The target is a DUF1289 domain-containing protein from Acetobacteraceae.

Target sequence: MAGMASPCIDICKYDEETGWCLGCGMTRKDKKHWKKEKERRPDIRSALPDRMVALAAAGHRIGKDAKRKKA

Starting nanobody, numbered sequentially along the chain: QVQLQESGGGLVQAGGSLRLSCAASGHTFRKLTIGWFRQAPGKEREFVGAIVVAVGLTSYADSVKDRFTISRDNAKNTVYLEMNNLKPEDTAVYYCAAGADSSGLLYRESYADYWGQGTQVTVSS

Predicted complex (target, then binder):
Amino acid sequence: MAGMASPCIDICKYDEETGWCLGCGMTRKDKKHWKKEKERRPDIRSALPDRMVALAAAGHRIGKDAKRKKA
Amino acid sequence: QVQLQESGGGLVQAGGSLRLSCAASGHTFRKLTIGWFRQAPGKEREFVGAIVVAVGLTSYADSVKDRFTISRDNAKNTVYLEMNNLKPEDTAVYYCAAGADSSGLLYRESYADYWGQGTQVTVSS
Repeated sequence: MAGMASPCIDICKYDEETGWCLGCGMTRKDKKHWKKEKERRPDIRSALPDRMVALAAAGHRIGKDAKRKKA
Repeated sequence: QVQLQESGGGLVQAGGSLRLSCAASGHTFRKLTIGWFRQAPGKEREFVGAIVVAVGLTSYADSVKDRFTISRDNAKNTVYLEMNNLKPEDTAVYYCAAGADSSGLLYRESYADYWGQGTQVTVSS
């Protein structure tokens, strides 16, 4: 059983309306399921690109840009 | 805990339409993913479709795509399943199910945290 790399980039900021992580798109429950229920990993990963697009379209700073204000 | 109550089941002729309701209580409705499963006699329970309540995103099983529509009414804490062009193969007990976040991941019954009691839909030819 091969492990799948986590989408988490250690950014702990979430959109209040959806609960999606601004860094990776996972919810807090997605992150728990990623660790505890490996069967869910493909489903969780496949959902993230659309969430990230939606977050960016809503004006959020996403991915690595989500962690800090601009200098 | 979340409580889910289905209603609207019944007998309908093939080609007809029916609307099921799922009323949710006991958790913030907007933070749920709510969906529908169905179980025909002698078969395993299967995913029908789901809605991410916070944003209204829907997903459907291929077998019901374009015939079934899921919608929400935030004022009534209720999700609807509108079933059109019904076929005898749609005969089943329909269950409302919920996940406690906006992940949208309900296509396996093991992903559901909460379940309703079920409502029978029978489609006659």

All structures and outcomes here are computed predictions, and none rests on a binding measurement.

The first candidate carries L105F in CDR3, and predicted binding is essentially unchanged. Neither the leucine nor the phenylalanine version settles reliably on the target, so there are no contacts to compare. The starting design remains the current lead.

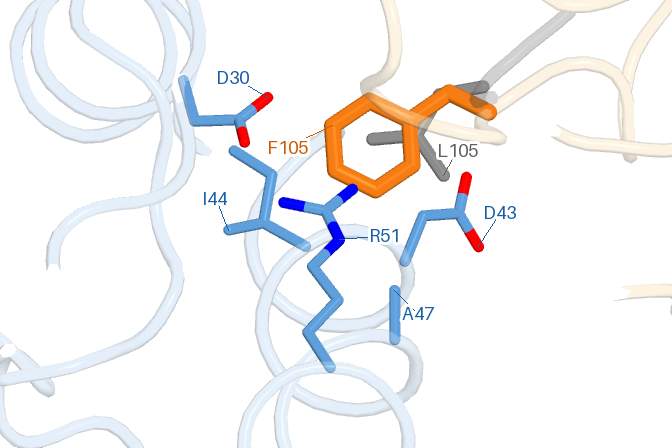
L105F with target Asp43, Ile44 and Ala47, showing the old side chain in gray, the new one in orange and target residues in blue. These views use one predicted model apiece and draw its polar contacts as dashes; some don't hold up in repeat predictions, and the text doesn't count them.

With L105Y, predicted affinity again stays about level. An aromatic ring bearing a hydroxyl leaves the binding mode just as unresolved, and Leu105 is kept.

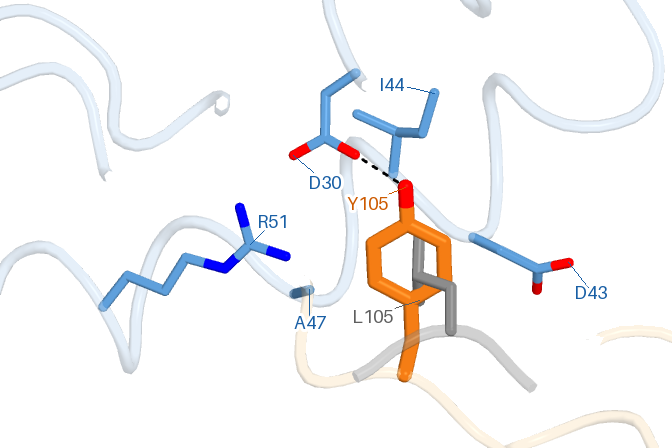
L105Y with target Asp43, Ile44 and Ala47.

S110A, further along CDR3, performs on a par with the current lead in silico. The edit removes a small polar group, the nanobody's placement is still uncertain, and serine stays.

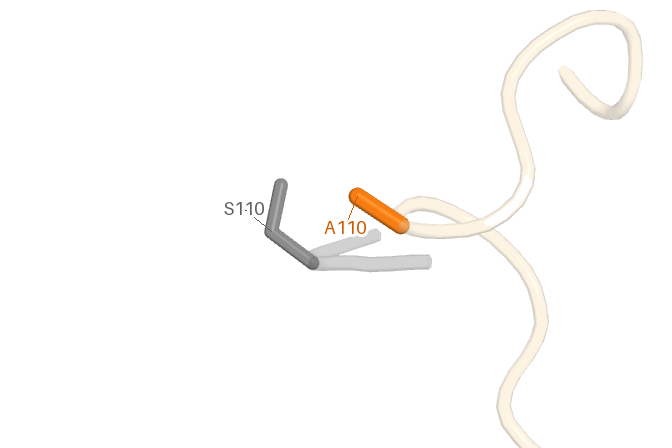
S110A, with no target residue near enough to be drawn.

The candidate with S103R, also in CDR3, is expected to be a stronger binder. A defined complex now emerges, in which the backbone of Arg103 hydrogen-bonds to target Trp20 and Arg51. Because these bonds use the main chain, they do not explain what the arginine side chain adds. This design becomes the current lead.

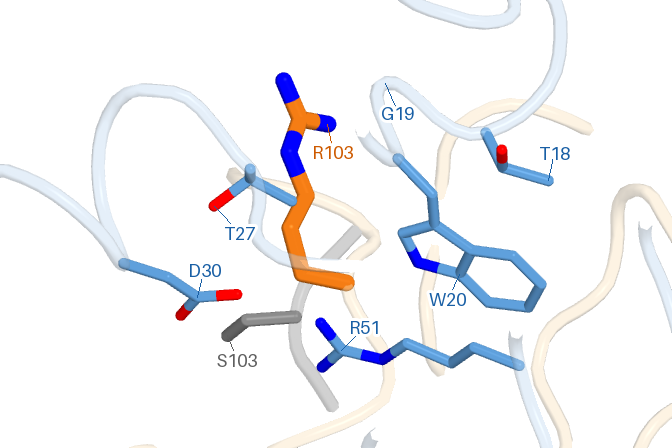
S103R with target Thr18, Trp20 and Arg51.

D101E makes the modelled interaction much weaker. In the current lead, Asp101 of CDR3 rests against target Lys29. Glutamate keeps the complementary charge and adds only one methylene, yet the complex can no longer be placed reliably. The extra length may be awkward for the loop as it stands.

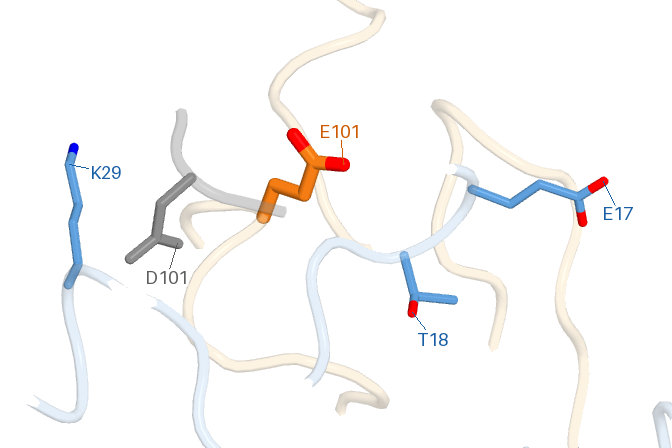
D101E with target Glu17, Thr18 and Lys29.

In CDR2, V55L gives far lower predicted affinity. Val55 lies against target Thr18 and Trp20, whereas the leucine variant has no dependable binding mode. Both residues are hydrophobic, which suggests that the compact shape of valine matters here.

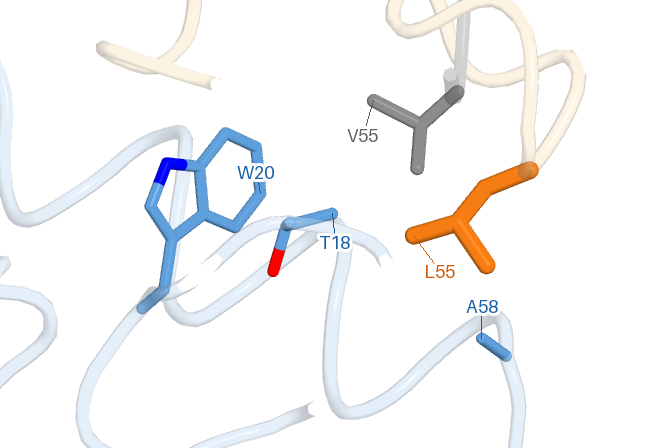
V55L with target Thr18, Trp20 and Ala58.

The next candidate combines R103Q and R108Y, and it underperforms in silico. Before the edits, the Arg103 backbone bonds to target Trp20 and Arg51, and binder Arg108 forms a salt bridge with target Asp43. Afterwards the docking is uncertain. Tyrosine cannot replace that charge pair, but either edit could be responsible, and neither is kept.

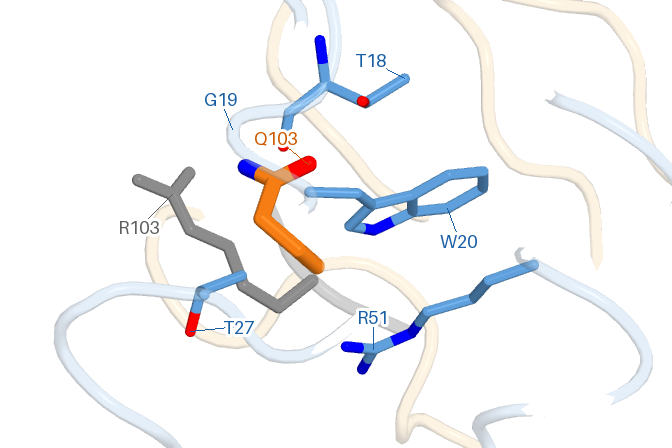
R103Q with target Thr18, Trp20 and Arg51.

Predicted binding is weaker with Y111N. Tyr111 in CDR3 leans on target Arg40 and Asp43 and hydrogen-bonds to the latter, while the asparagine variant finds no clear placement. Asparagine is polar too, but probably lacks the reach and ring surface to engage this helix.

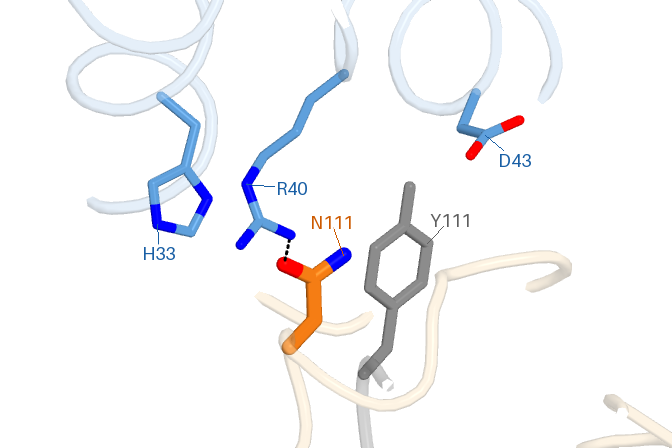
Y111N with target His33, Arg40 and Asp43.

R103K lowers predicted affinity sharply. The arrangement that holds the Arg103 backbone against target Trp20 and Arg51 gives way to an unresolved complex. Since lysine is also cationic, positive charge alone seems not to account for arginine's advantage over serine.

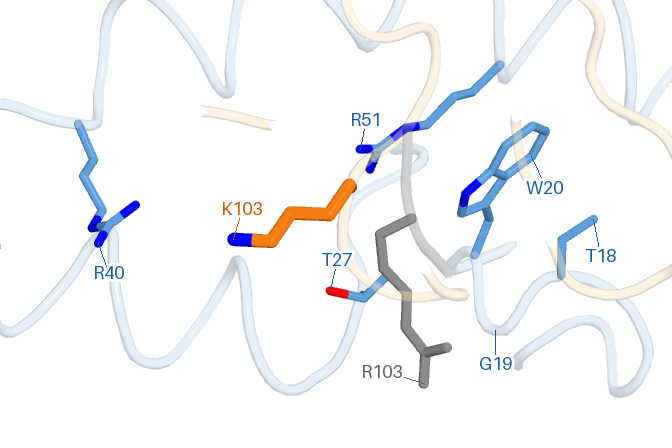
R103K with target Thr18, Trp20 and Arg51.

S102P outperforms the current lead in silico. Ser102 only grazes target Thr18, and Pro102 makes no consistent target contact, so direct interactions do not explain the gain. Proline restricts the backbone and may hold CDR3 in a useful shape. It is carried forward alongside Arg103.

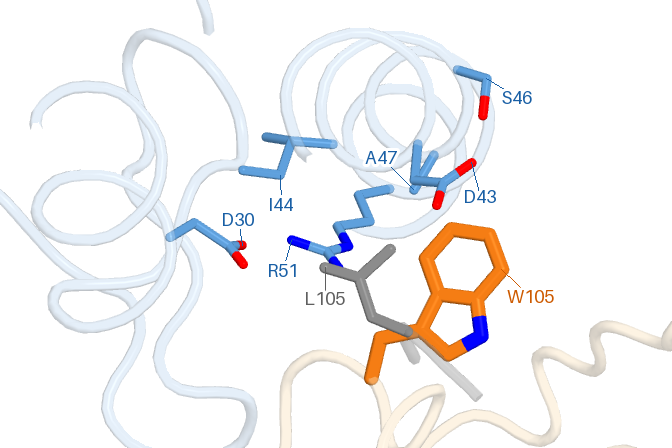
S102P with target Thr27, Lys29 and Asp30, the earlier binder superimposed on the new pose.

D101E is tried again, now beside Pro102, and the modelled interaction gets weaker. Glu101 retains the aspartate's contact with target Lys29 and adds a salt bridge to it. The contacts therefore do not explain the loss, and they show that a new charge pair need not improve a design overall. Asp101 stays.

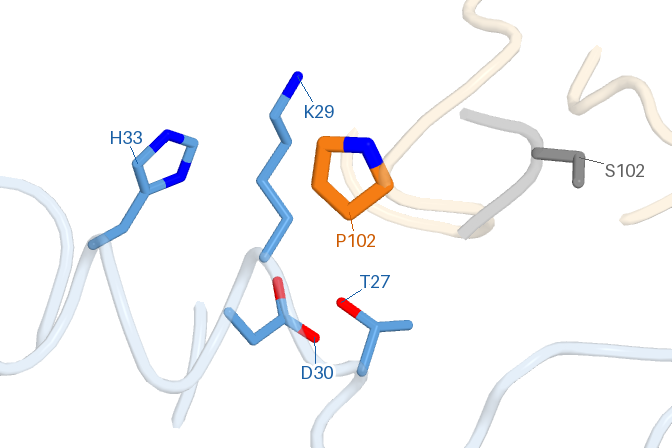

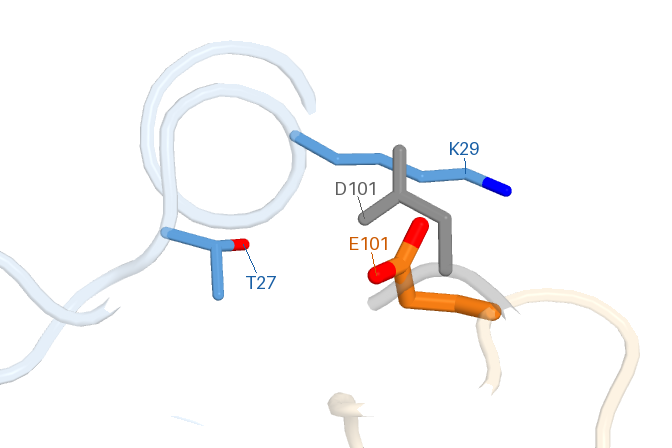

D101E with target Thr27 and Lys29.

Repeating R103K in the proline-containing loop yields what is expected to be a much weaker binder. In the current lead, Arg103 now sits against target Thr18, and with lysine the binding mode is again undefined. In both backgrounds, this conservative-looking swap is a poor substitute for arginine.

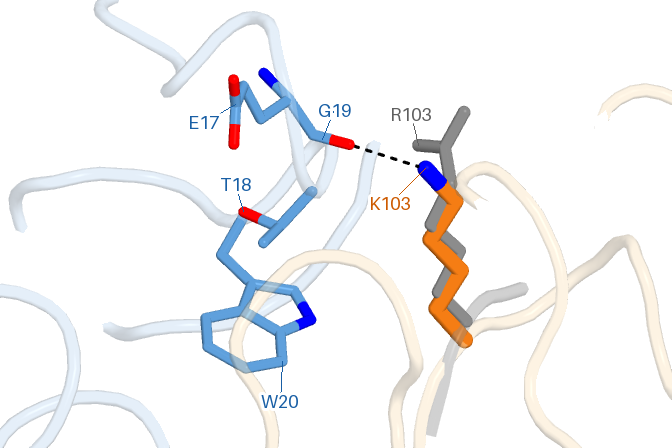
R103K with target Glu17, Thr18 and Trp20.

With L57I in CDR2, predicted binding is far weaker. Leu57 nestles against target Trp20, Asp50 and Arg51, but its isomer leaves the nanobody without a reliable placement. Isoleucine branches closer to the backbone, which may spoil the fit despite its equal volume.

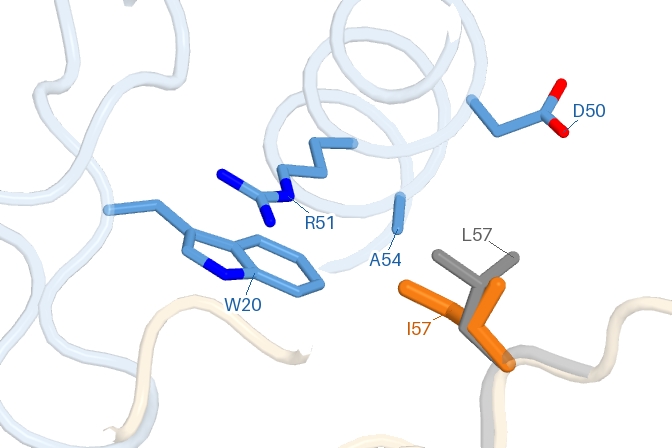
L57I with target Trp20, Asp50 and Arg51, the variant superimposed on the earlier design's pose.

With R103G, predicted affinity is much higher. Where arginine rested against target Thr18, Gly103 forms a backbone-to-backbone hydrogen bond with that residue, and its main chain also bonds to target Trp20 and Arg51. Neighbouring Pro102 of the binder gains contact with target Thr18 as well. Glycine's small size and conformational freedom plausibly let the loop lie close enough to make all these bonds together. The design with Pro102 and Gly103 becomes the current lead.

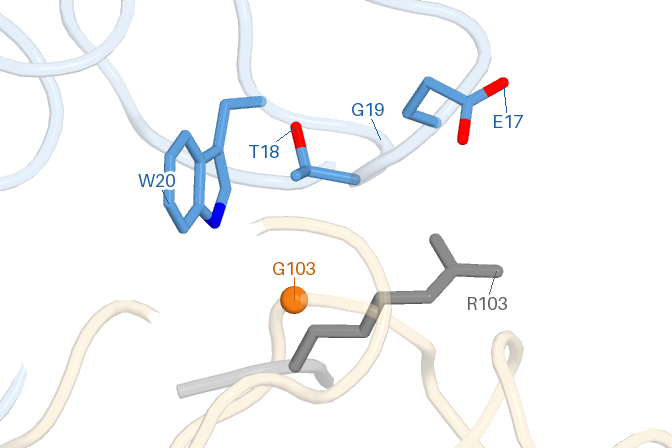
R103G with target Thr18, Gly19 and Trp20.

Y111F underperforms by a wide margin in silico. Phenylalanine still touches target Arg40 but loses both the packing and the hydrogen bond that tyrosine makes with target Asp43. Nearby, binder Leu105 loses contact with the same aspartate, while binder Tyr107 gains a hydrogen bond to it and leaves target Ala47. The Tyr111 hydroxyl thus appears to help align several CDR3 residues along the helix.

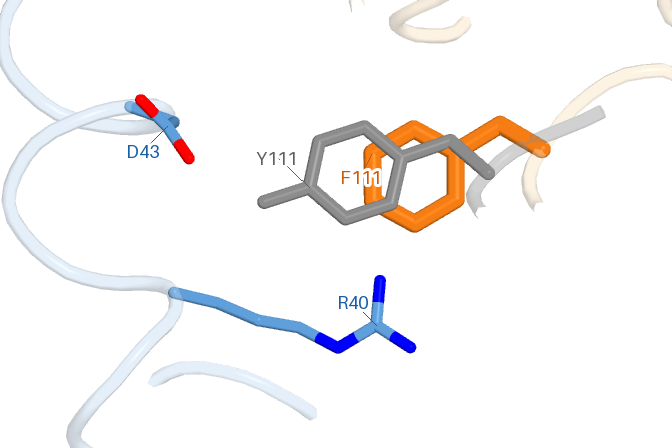
Y111F with target Arg40 and Asp43.

G99L and D101E enter together, and the modelled interaction gets stronger. Gly99 has no consistent target contact, and its leucine replacement just brushes target Lys29. Asp101 only skims that lysine in the current lead, whereas Glu101 lies against it, forms a salt bridge with it and hydrogen-bonds to target Thr27, although it also approaches the like charge of target Asp30. Glutamate alone was unfavourable in two earlier backgrounds, so the gain could come from Leu99, from a better setting for glutamate in the Gly103 loop, or from both. Both edits are carried forward.

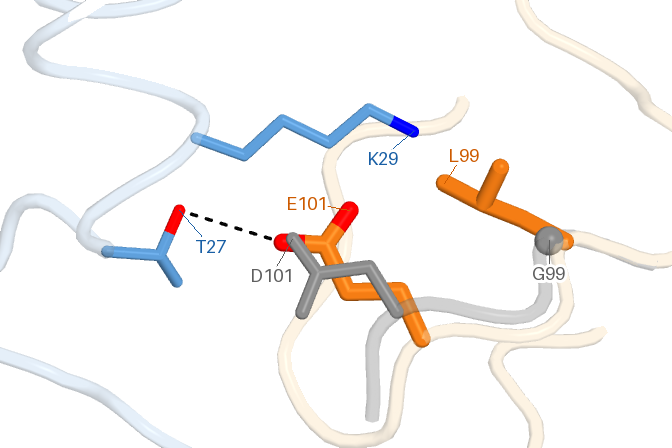
G99L and D101E with target Thr27 and Lys29.

G103S restores the starting residue, and predicted binding is much weaker. Of glycine's backbone bonds to target Thr18, Trp20 and Arg51, serine keeps only the last. Binder Glu101 also loses its hydrogen bond to target Thr27. Even a small side chain seems enough to disturb this close approach, so glycine is retained.

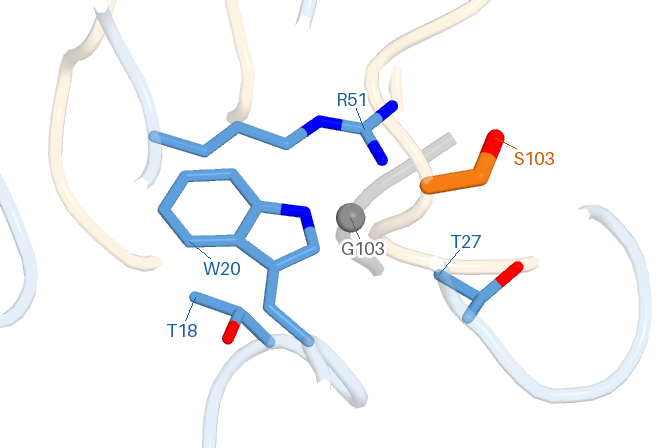
G103S with target Thr18, Trp20, Thr27 and Arg51.

V52N in CDR2 leaves predicted affinity about where it was. Valine and asparagine both sit against target Trp20, suggesting that this contact tolerates a polar residue of similar size. The current lead keeps Val52.

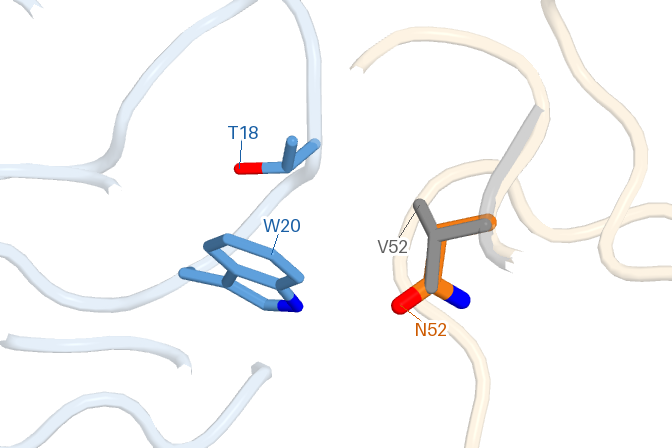
V52N with target Thr18 and Trp20.

The best design overall carries G99L, D101E, S102P and S103G. It has a confidently modelled interface and is expected to be a far stronger binder than the starting nanobody.

Final sequence: QVQLQESGGGLVQAGGSLRLSCAASGHTFRKLTIGWFRQAPGKEREFVGAIVVAVGLTSYADSVKDRFTISRDNAKNTVYLEMNNLKPEDTAVYYCAALAEPGGLLYRESYADYWGQGTQVTVSS

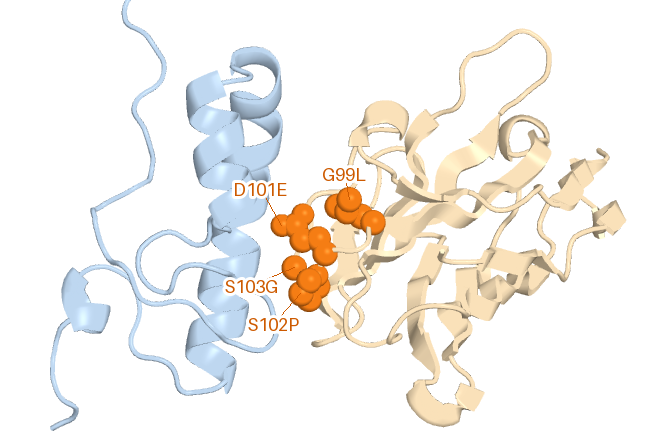
The whole final complex, with the target in pale blue, the binder in pale orange and the side chains that differ from the start as orange spheres.

Against this target, the predictions favor a CDR3 that brings its backbone up to target Thr18, Trp20 and Arg51. Glycine is the best residue tried at binder position 103, with proline before it. Leu99 and Glu101 are favored as a pair near target Lys29, although glutamate alone is unfavourable in the loops containing Arg103.

Along the target helix bearing Asp43, the favored design gathers Leu105, Tyr107, Arg108 and Tyr111 around that aspartate. The first two supply packing, the arginine supplies a salt bridge, and position 111 appears to need both ring and hydroxyl. In CDR2, Val55 and Leu57 cover target Trp20 with closely fitted hydrophobic shapes, while position 52 accepts valine or asparagine. Binder Arg30 and Ala54 meet target Glu17 through a salt bridge and packing respectively, though neither is tested by an edit.

The predictions argue against replacing Gly103, enlarging Leu105 to tryptophan, or assuming that similar residues are interchangeable: V55L, L57I and Y111F each carry a large cost in modelled binding.